Designing an antibody Fv against a YopX protein domain-containing protein

The target is a YopX protein domain-containing protein, or possibly one domain of it, and its residues carry no prefix: MKQIRLGDFIEVTERLDQESFFGQLIDIAPCIWARGDFLRLVDDAGNEVQVNTVNIDMINGTVVGEIIRNAHGFMYCEEKI

We start from this Fv, with heavy (H:) and light (L:) chains each numbered sequentially: VH: EVQLQQSGPVLVKPGASVKISCKASGYTFTDHYMHWVRQSNGKSLEWIGRINPENGFISYKHNFKDKASLTVDKSSSTAYMELHSLTSEDSAVYYCARGSLGYWGQGTTLTVSS VL: QAVVTQESALTTSPGETVTLTCRSSTGPITPHSAFNWVQEKPDHLFTGLIAGTNNRAPGVPARFSGSLIGDKAALTITGAQTEDEAIYFCALNHRNVRVFGGGTKLTVL

Here is the predicted structure of the unmutated complex.
């Protein structure tokens, strides 16, 4: 399991259209209307985005499995198939 | 067949707001992002933003975050863009486009005239 | 801030091979880059041609092909036809935004 912490810069790719998002992780919280958690990222130009963890296909170019929120941010497993 | 049908042309005065619709058919609406793009004076394309129709999550280009509001209605497979505080510089043709930019709406001409 | 650069205009003749290029100010365009080729024909008719390196959209003629040449994306039309006269845009995803090039006007004489 790898740990991502609040304040870390990450790139995530969603399964939906393989859209990519980048930025500093500034928040993670449970999504109250659906499964998963949402991440808030902000890039160096101030563009903020939200991504639901259930839609994430890759983190930093690596295919990922389960994503687990914890006190420091989140953890994930790498899947290489 | 994938189709994106946009609402008709709009003529408004400066300071107004307008809402442009984009009705999707021929695919599962929630399986693709919907993007919004404008073309001013037949020249350059500007990307405005995108919305995930499943959960309503939005990304805007920074300069459009106070100009545009993106929404969806899943029950009608329709995406909407509301444009606020319009000026003559917002006169353009506005397009919706599906995630991979393979399919585009026919465009909605917005004219802001004093 | 990312800038996507394309030739402003190119001229070709029917039957000729022409290559349009797309360059990013943020670094090389790679097989992992999210980018697209889009065609604009008269009266604001937009259609997607190619997603990524060479994934042709349904109904796009086989004479259109994509490739990577050095740091750039390339769109090649092998055996150009008069109906290929159009403006061709490259669009690249950079960070959280989509950035369009200025478009290449292709004239077929």
């Amino acid at each position: 399991m790898k740990q991502i912490r609040l304040g870390d810069f990450i790139e995530v790719t969603e399964r939906l259209d393989q859209e990519s998002f980048f930025g500093q992780l500034i928040d993670i919280a449970p999504c109250i209307w659906a499964r998963g958690d949402f991440l808030r990222l902000v890039d160096d130009a101030g563009n903020e985005v939200q991504v639901n963890t259930v839609n994430i296909d890759m983190i930093n170019g690596t295919v990922v499995g389960e994503i687990i929120r914890n006190a420091h941010g989140f953890m994930y497993c790498e899947e290489k198939i | 067949e994938v189709q994106l049908q946009q609402s008709g042309p709009v003529l408004v005065k400066p300071g107004a707001s307008v809402k442009i619709s984009c009705k999707a058919s021929g695919y599962t609406f929630t399986d693709h992002y919907m993007h919004w793009v404008r073309q001013s004076n037949g020249k350059s394309l500007e990307w405005i933003g995108r919305i995930n129709p499943e959960n309503g999550f939005i990304s805007y280009k920074h300069n459009f975050k106070d100009k545009a509001s993106l929404t969806v209605d899943k029950s009608s497979s329709t995406a909407y863009m509301e444009l606020h505080s319009l000026t003559s510089e917002d006169s353009a043709v506005y397009y919706c486009a599906r995630g991979s930019l393979g399919y585009w709406g026919q465009g909605t001409t917005l004219t802001v005239s004093s | 801030q990312a800038v996507v650069t394309q030739e402003s205009a190119l001229t070709t003749s029917p039957g000729e091979t022409v290559t349009l290029t797309c360059r990013s100010s943020t670094g090389p365009i790679t097989p992992h880059s999210a980018f697209n080729w889009v065609q604009e024909k008269p009266d604001h008719l937009f259609t997607g041609l190619i997603a990524g390196t060479n994934n042709r959209a349904p109904g796009v003629p086989a004479r259109f092909s994509g490739s990577l040449i050095g740091d750039k994306a390339a769109l090649t039309i092998t055996g150009a036809q008069t109906e290929d006269e159009a403006i061709y845009f490259c669009a690249l995803n950079h960070r959280n935004v989509r950035v369009f090039g200025g478009g290449t006007k292709l004239t077929v004489l």

Every structure and binding effect here is a computational prediction, not a measurement.

Variant 1. Swapped into the starting design, H:R50→Q and L:N96→T sharply impair predicted binding. H:R50, in CDR-H2, forms a salt bridge with E19 and lies against F21. L:N96, in CDR-L3, hydrogen-bonds to the backbone of F22 and N47 and touches V49. Glutamine gives up the charge, and threonine has less reach than asparagine. Either could matter, but the variant cannot be placed reliably on the target. We keep the start as our working design.

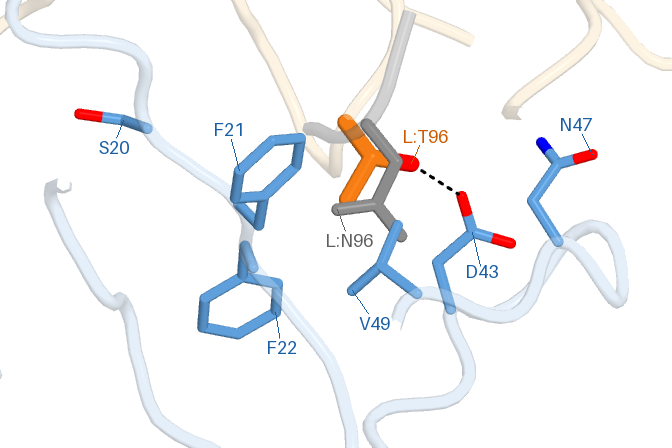
L:N96→T beside F22, N47 and V49, with the old side chain in gray, the new one in orange and target residues in blue. These views use one predicted model apiece and draw its polar contacts as dashes; the discussion ignores those that don't recur across predictions.

Variant 2. With H:S59→A and L:H94→Y, predicted affinity is higher than that of the working design. In CDR-H2, serine only grazes F21 and V49, whereas alanine rests against V49, plausibly a good match for its methyl group. Nearby, H:R50 gains a salt bridge with E14, and H:I58 pairs backbone to backbone with Q50. Neither residue at L:94, in CDR-L3, keeps a lasting hold on the target. We cannot divide the credit, and both replacements go forward.

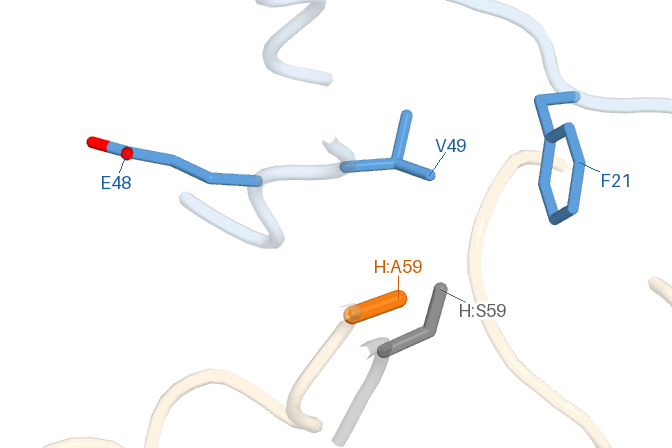
H:S59→A near F21, E48 and V49.

Variant 3. What happens with H:H35→D and H:F57→Y? Predicted binding drops steeply, and no trustworthy complex emerges. H:H35, in CDR-H1, hydrogen-bonds to E19, so aspartate would put a negative charge next to another. H:F57, in CDR-H2, sits against C31, W33, F38 and Q50 through N52, a partly hydrophobic patch that may not accommodate an added hydroxyl. Both explanations remain open.

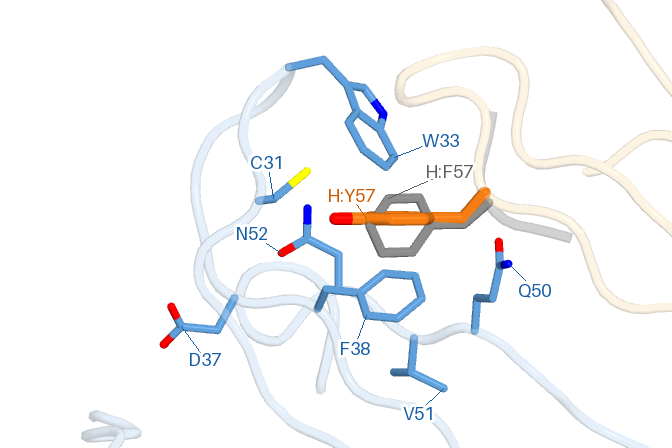
H:F57→Y, overlaid on the earlier design's pose, near C31, W33, F38 and Q50.

Variant 4. For H:F57→Y with L:R98→L, the prediction is much weaker binding. L:R98, in CDR-L3, makes a salt bridge with E19 that leucine cannot form. With no dependable model of the complex, and with the same tyrosine present again, we cannot assign the loss to that bridge alone.

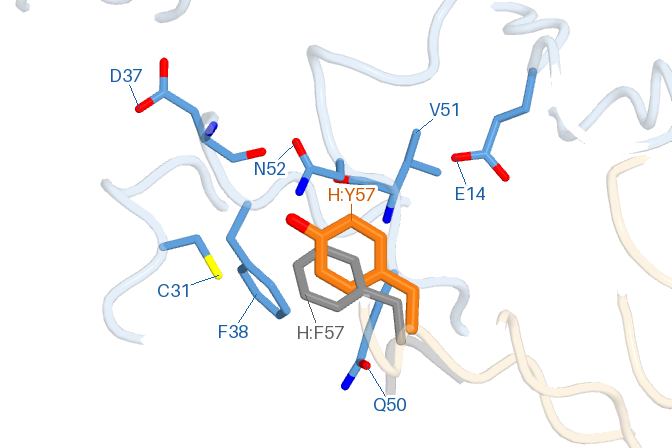
H:F57→Y, superimposed on the earlier design's pose, near F38, Q50, V51 and N52.

Variant 5. Introduced alone, L:R95→F greatly impairs predicted binding and leaves the binding mode uncertain. This CDR-L3 arginine lies against F22 and D43, and in the starting design it also bridges to D44. Phenylalanine might look like a partner for F22, but the neighboring aspartates probably favor a flexible, positively charged side chain.

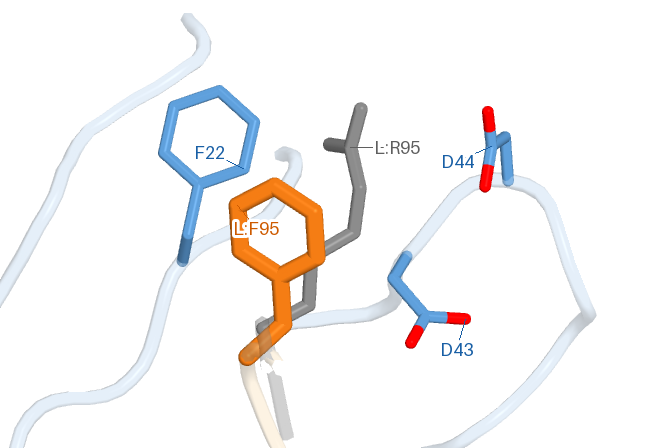
L:R95→F beside F22, D43 and D44.

Variant 6. With H:N52→E and H:F57→I, computed affinity appears far lower, and the modelling settles on no convincing arrangement. H:N52, in CDR-H2, touches L16, so glutamate would bring a charge to a hydrophobic contact on an already acidic stretch. Isoleucine replaces the flat ring against W33 and F38 with a side chain branched close to the backbone. Either could disturb the fit.

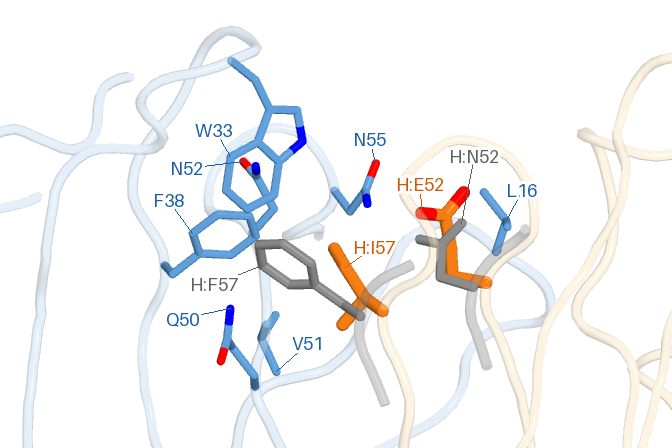
H:F57→I and H:N52→E, with L16, W33, F38 and Q50.

Variant 7. When we make L:N96→S and L:R98→P, predicted binding goes down heavily. Serine may be too short to keep the asparagine's hydrogen bonds to the target backbone. Proline removes a salt bridge with E19 and could also distort CDR-L3. These are inferences from the old contacts, since the new complex is too uncertain to read.

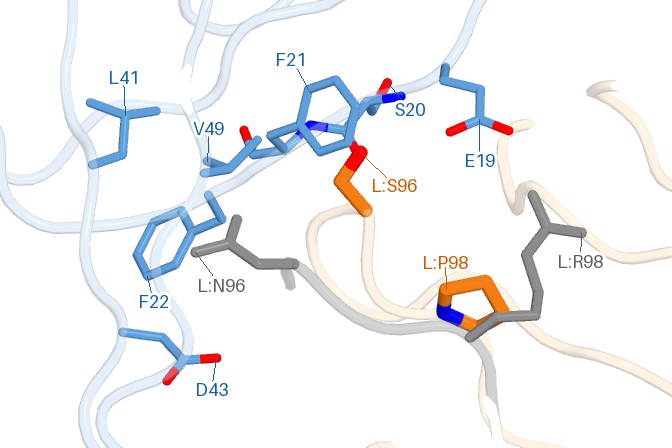
L:N96→S and L:R98→P, overlaid on the earlier design's pose, near E19, F21, F22 and D43.

Variant 8. The call for H:S100→G is improved predicted binding. Serine at this CDR-H3 position has no persistent target contact, while glycine hydrogen-bonds to E19 through its backbone. Its small size and flexibility may let the main chain approach the carboxylate. The whole Fv also resettles: H:H32 now leans on L16 rather than D17, H:Y33 on E14 rather than L16, and H:F57 reaches E48. The glycine joins the working design.

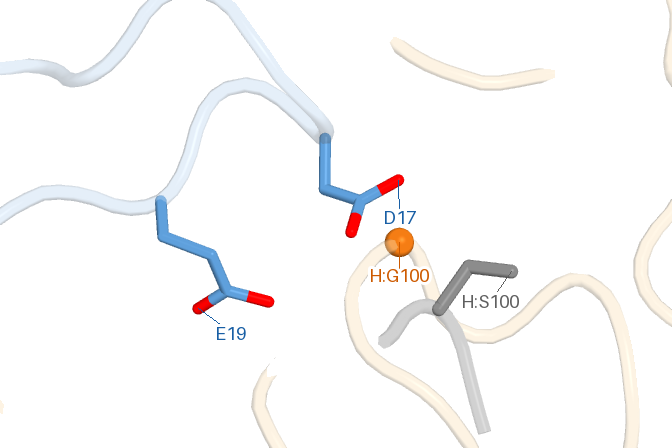
H:S100→G near D17 and E19.

Variant 9. Swapped into this new working design, H:F57→Y and H:G100→T severely impair predicted binding, with no reliable placement on the target. H:F57 now lies along E48, V49 and Q50, and threonine at H:100 could crowd the backbone's approach to E19. Every variant with tyrosine at H:57 has fared badly so far, but always alongside another replacement.

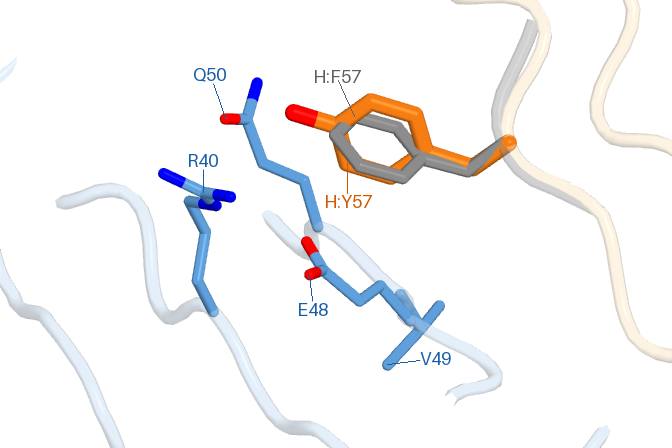
H:F57→Y, superimposed on the earlier design's pose, near R40, E48, V49 and Q50.

Variant 10. With H:D31→Y and H:I58→Y, modelled affinity is much lower than that of the working design. At H:31, in CDR-H1, aspartate skims L16, and tyrosine only skims L16 and D17. At H:58, in CDR-H2, a faint contact with N47 and E48 gives way to packing and hydrogen bonds with Q50. Meanwhile the Fv moves, and H:H32 leaves L16, H:F57 leaves E48 and H:A59 leaves N47. New local bonds evidently need not improve the whole interface.

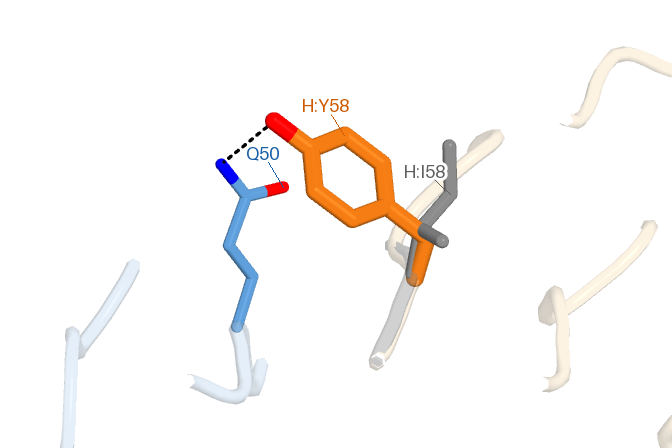
H:I58→Y beside Q50, with the previous binder overlaid on the new pose.

Variant 11. What does L:A34→H do? Predicted binding falls a long way. This CDR-L1 alanine brushes Q18 and S20, while histidine finds no stable partner on the target. The Fv repositions, losing the H:R50 salt bridge with E19 and the contacts of H:H32 with L16 and H:F57 with E48. Perhaps the larger side chain does not fit the existing arrangement.

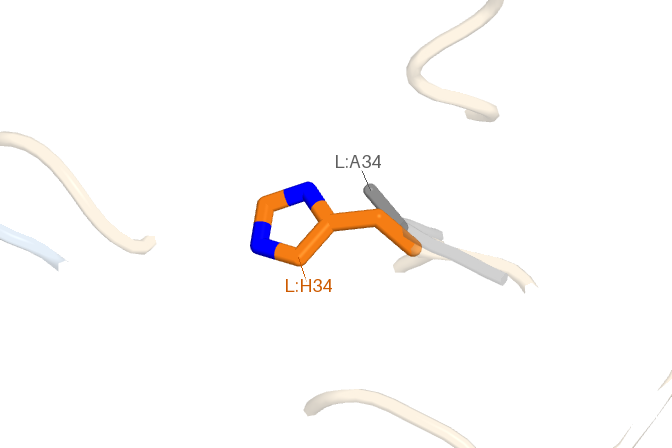
L:A34→H, with the previous binder overlaid on the new pose and no target residue near enough to draw.

Variant 12. For H:R50→K with H:N55→T, the prediction is greatly weakened binding. Yet lysine keeps both the arginine's salt bridge with E19 and its hydrogen bond to the S20 backbone. Threonine at H:55, in CDR-H2, gives up only a glancing contact with Q50. Elsewhere, H:Y33 stops resting on E14, H:F57 on Q50 and H:A59 on N47. The contacts at the replaced positions do not explain so large a drop.

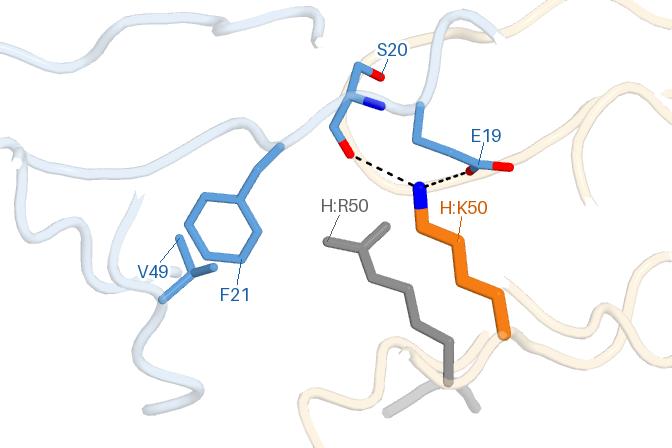
H:R50→K near E19, S20, F21 and V49.

Variant 13. On its own, H:I58→T leaves predicted binding about the same. Threonine, like isoleucine, only grazes N47 and E48, which suggests that this side chain contributes little here. The working design keeps its isoleucine.

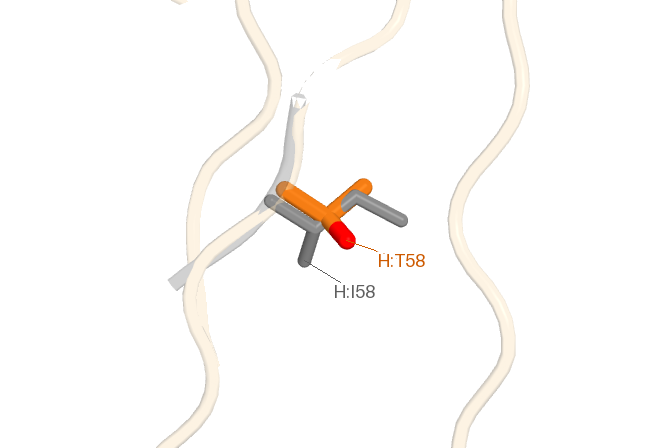
H:I58→T, with no target residue near enough to draw.

Variant 14. The H:R50→V and L:N96→A variant is predicted to have far lower affinity, and its position on the target is unresolved. Valine cannot reproduce the arginine's bonds to E19 and S20. L:N96 now nestles against F21 and F22 and hydrogen-bonds to D43 and the F22 backbone, and alanine lacks the amide for that job. As in variant 1, the two losses cannot be separated.

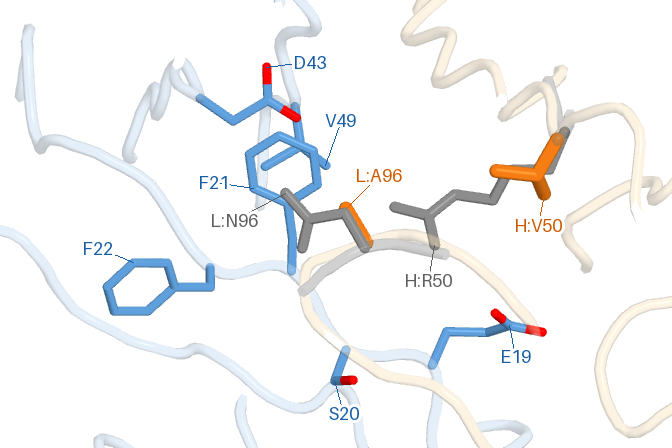
L:N96→A and H:R50→V, overlaid on the earlier design's pose, near E19, S20, F22 and D43.

Variant 15. With H:I58→L and H:G100→N, predicted binding more or less stays put. Asparagine loses the glycine's backbone bond to E19 and just brushes D17, while H:L58 gains backbone hydrogen bonds with Q50. The Fv shifts, and H:R50 loses its bridge to E19. Gains may be offsetting losses, so neither that bridge nor the glycine looks indispensable in every pose. The working design is unchanged.

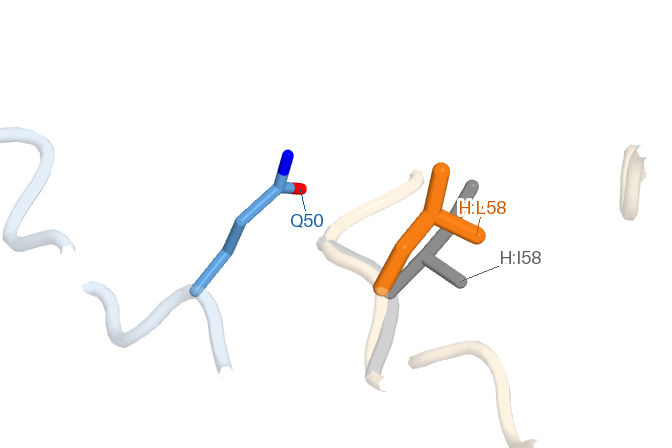
H:I58→L beside Q50, with the previous binder overlaid on the new pose.

Variant 16. Swapped into the working design, H:F57→L and H:A59→S boost predicted binding. Leucine lies along E48, V49 and Q50 just as phenylalanine does, and serine touches N47 just as alanine does, so the contacts do not explain the gain. We can infer that H:57 needs no aromatic ring in this pose, and that the alanine from variant 2 is dispensable here. Both replacements go forward.

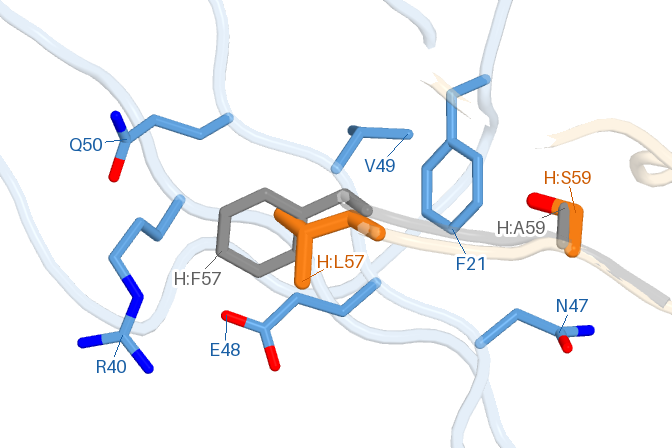
H:F57→L and H:A59→S beside N47, E48, V49 and Q50.

Variant 17. With H:N52→D and L:A34→H, expected affinity is far below that of the working design. H:N52 has no regular partner in this pose, and aspartate gains a hydrogen bond to the target's N55. Histidine now leans on Q18 and hydrogen-bonds to its backbone. But the Fv moves, L:H32 comes away from M58, and L:N93 loses its bond to S20. Together with variant 11, this casts suspicion on the histidine.

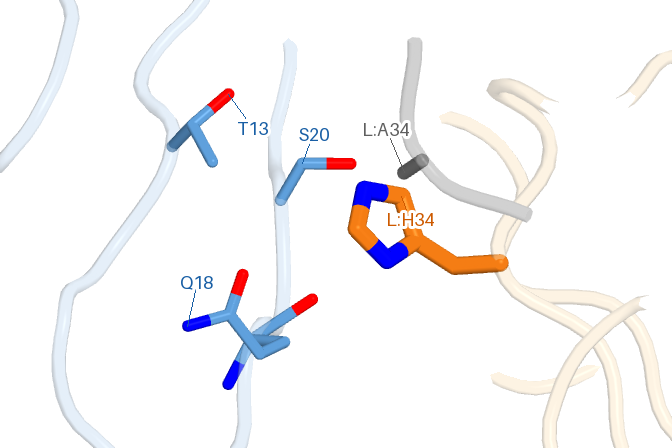
L:A34→H near T13, Q18 and S20.

Variant 18. What happens with H:G100→S and L:A34→P? Predicted binding goes down sharply. Serine forfeits the backbone bond to E19, undoing the gain of that contact in variant 8. Proline loses the alanine's light contact with Q18 and S20 and may reshape CDR-L1, where L:H32 again leaves M58. Both could contribute, and we keep neither.

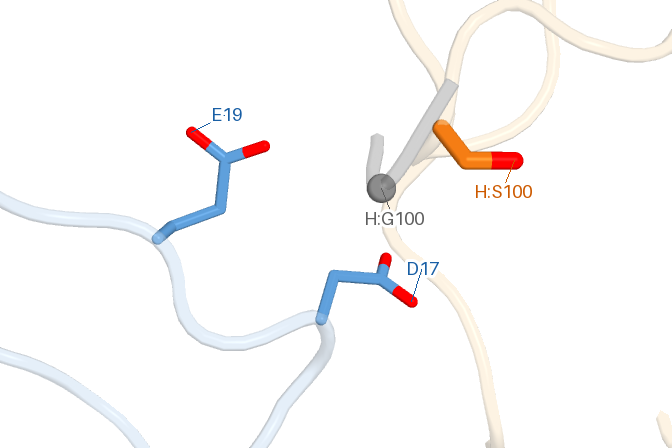
H:G100→S near D17 and E19.

The best design overall is variant 16, predicted to bind far better than the start and with a confidently modelled interface. It carries H:F57→L, H:S100→G and L:H94→Y, with H:59 back at serine. Here is its sequence: VH: EVQLQQSGPVLVKPGASVKISCKASGYTFTDHYMHWVRQSNGKSLEWIGRINPENGLISYKHNFKDKASLTVDKSSSTAYMELHSLTSEDSAVYYCARGGLGYWGQGTTLTVSS VL: QAVVTQESALTTSPGETVTLTCRSSTGPITPHSAFNWVQEKPDHLFTGLIAGTNNRAPGVPARFSGSLIGDKAALTITGAQTEDEAIYFCALNYRNVRVFGGGTKLTVL

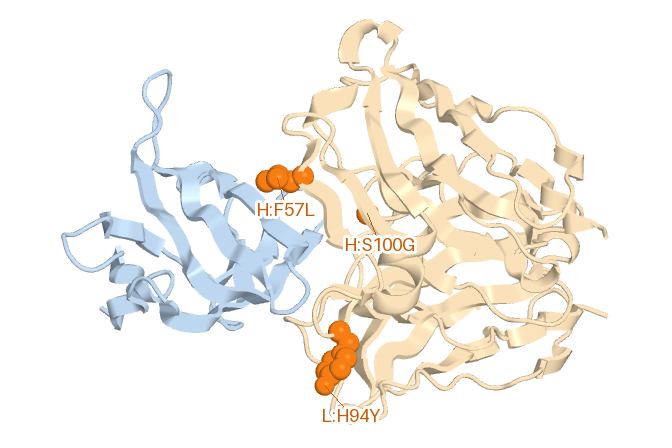
The final complex, with the target in pale blue, the binder in pale orange and side chains that differ from the start as orange spheres.

So what does this target want? The predictions favor a binder that surrounds E19 with positive charges and hydrogen-bond donors: arginines at H:50 and L:98, histidine at H:35, and the backbone of a glycine at H:100. Beside these, H:Y33 hydrogen-bonds to E14, and H:H32 engages L16 and D17.

Along the strand from S20 to F22, they favor polar side chains that can reach the target's hydrogen-bonding groups. L:N93 bonds to S20, while L:N96 bonds to the F22 backbone and D43 and rests against both phenylalanines. Along N47 to Q50, they favor leucine at H:57 with a small residue at H:59. The framework adds hydrogen bonds from H:Y60 to N47 and H:K65 to A45, and L:H32 sits against M58 and G61. H:58 tolerates threonine, and the part played by L:Y94 remains unknown.

The clearest replacements to avoid are phenylalanine for L:R95 and histidine for L:A34, each predicted to be very costly on its own. The predictions also argue against stripping positive charge from around E19, replacing L:N96, or putting an acid at H:52 or tyrosine at H:57, though that evidence comes only from paired replacements. Above all, they favor preserving the fit of the whole interface over adding a hydrogen bond at one spot.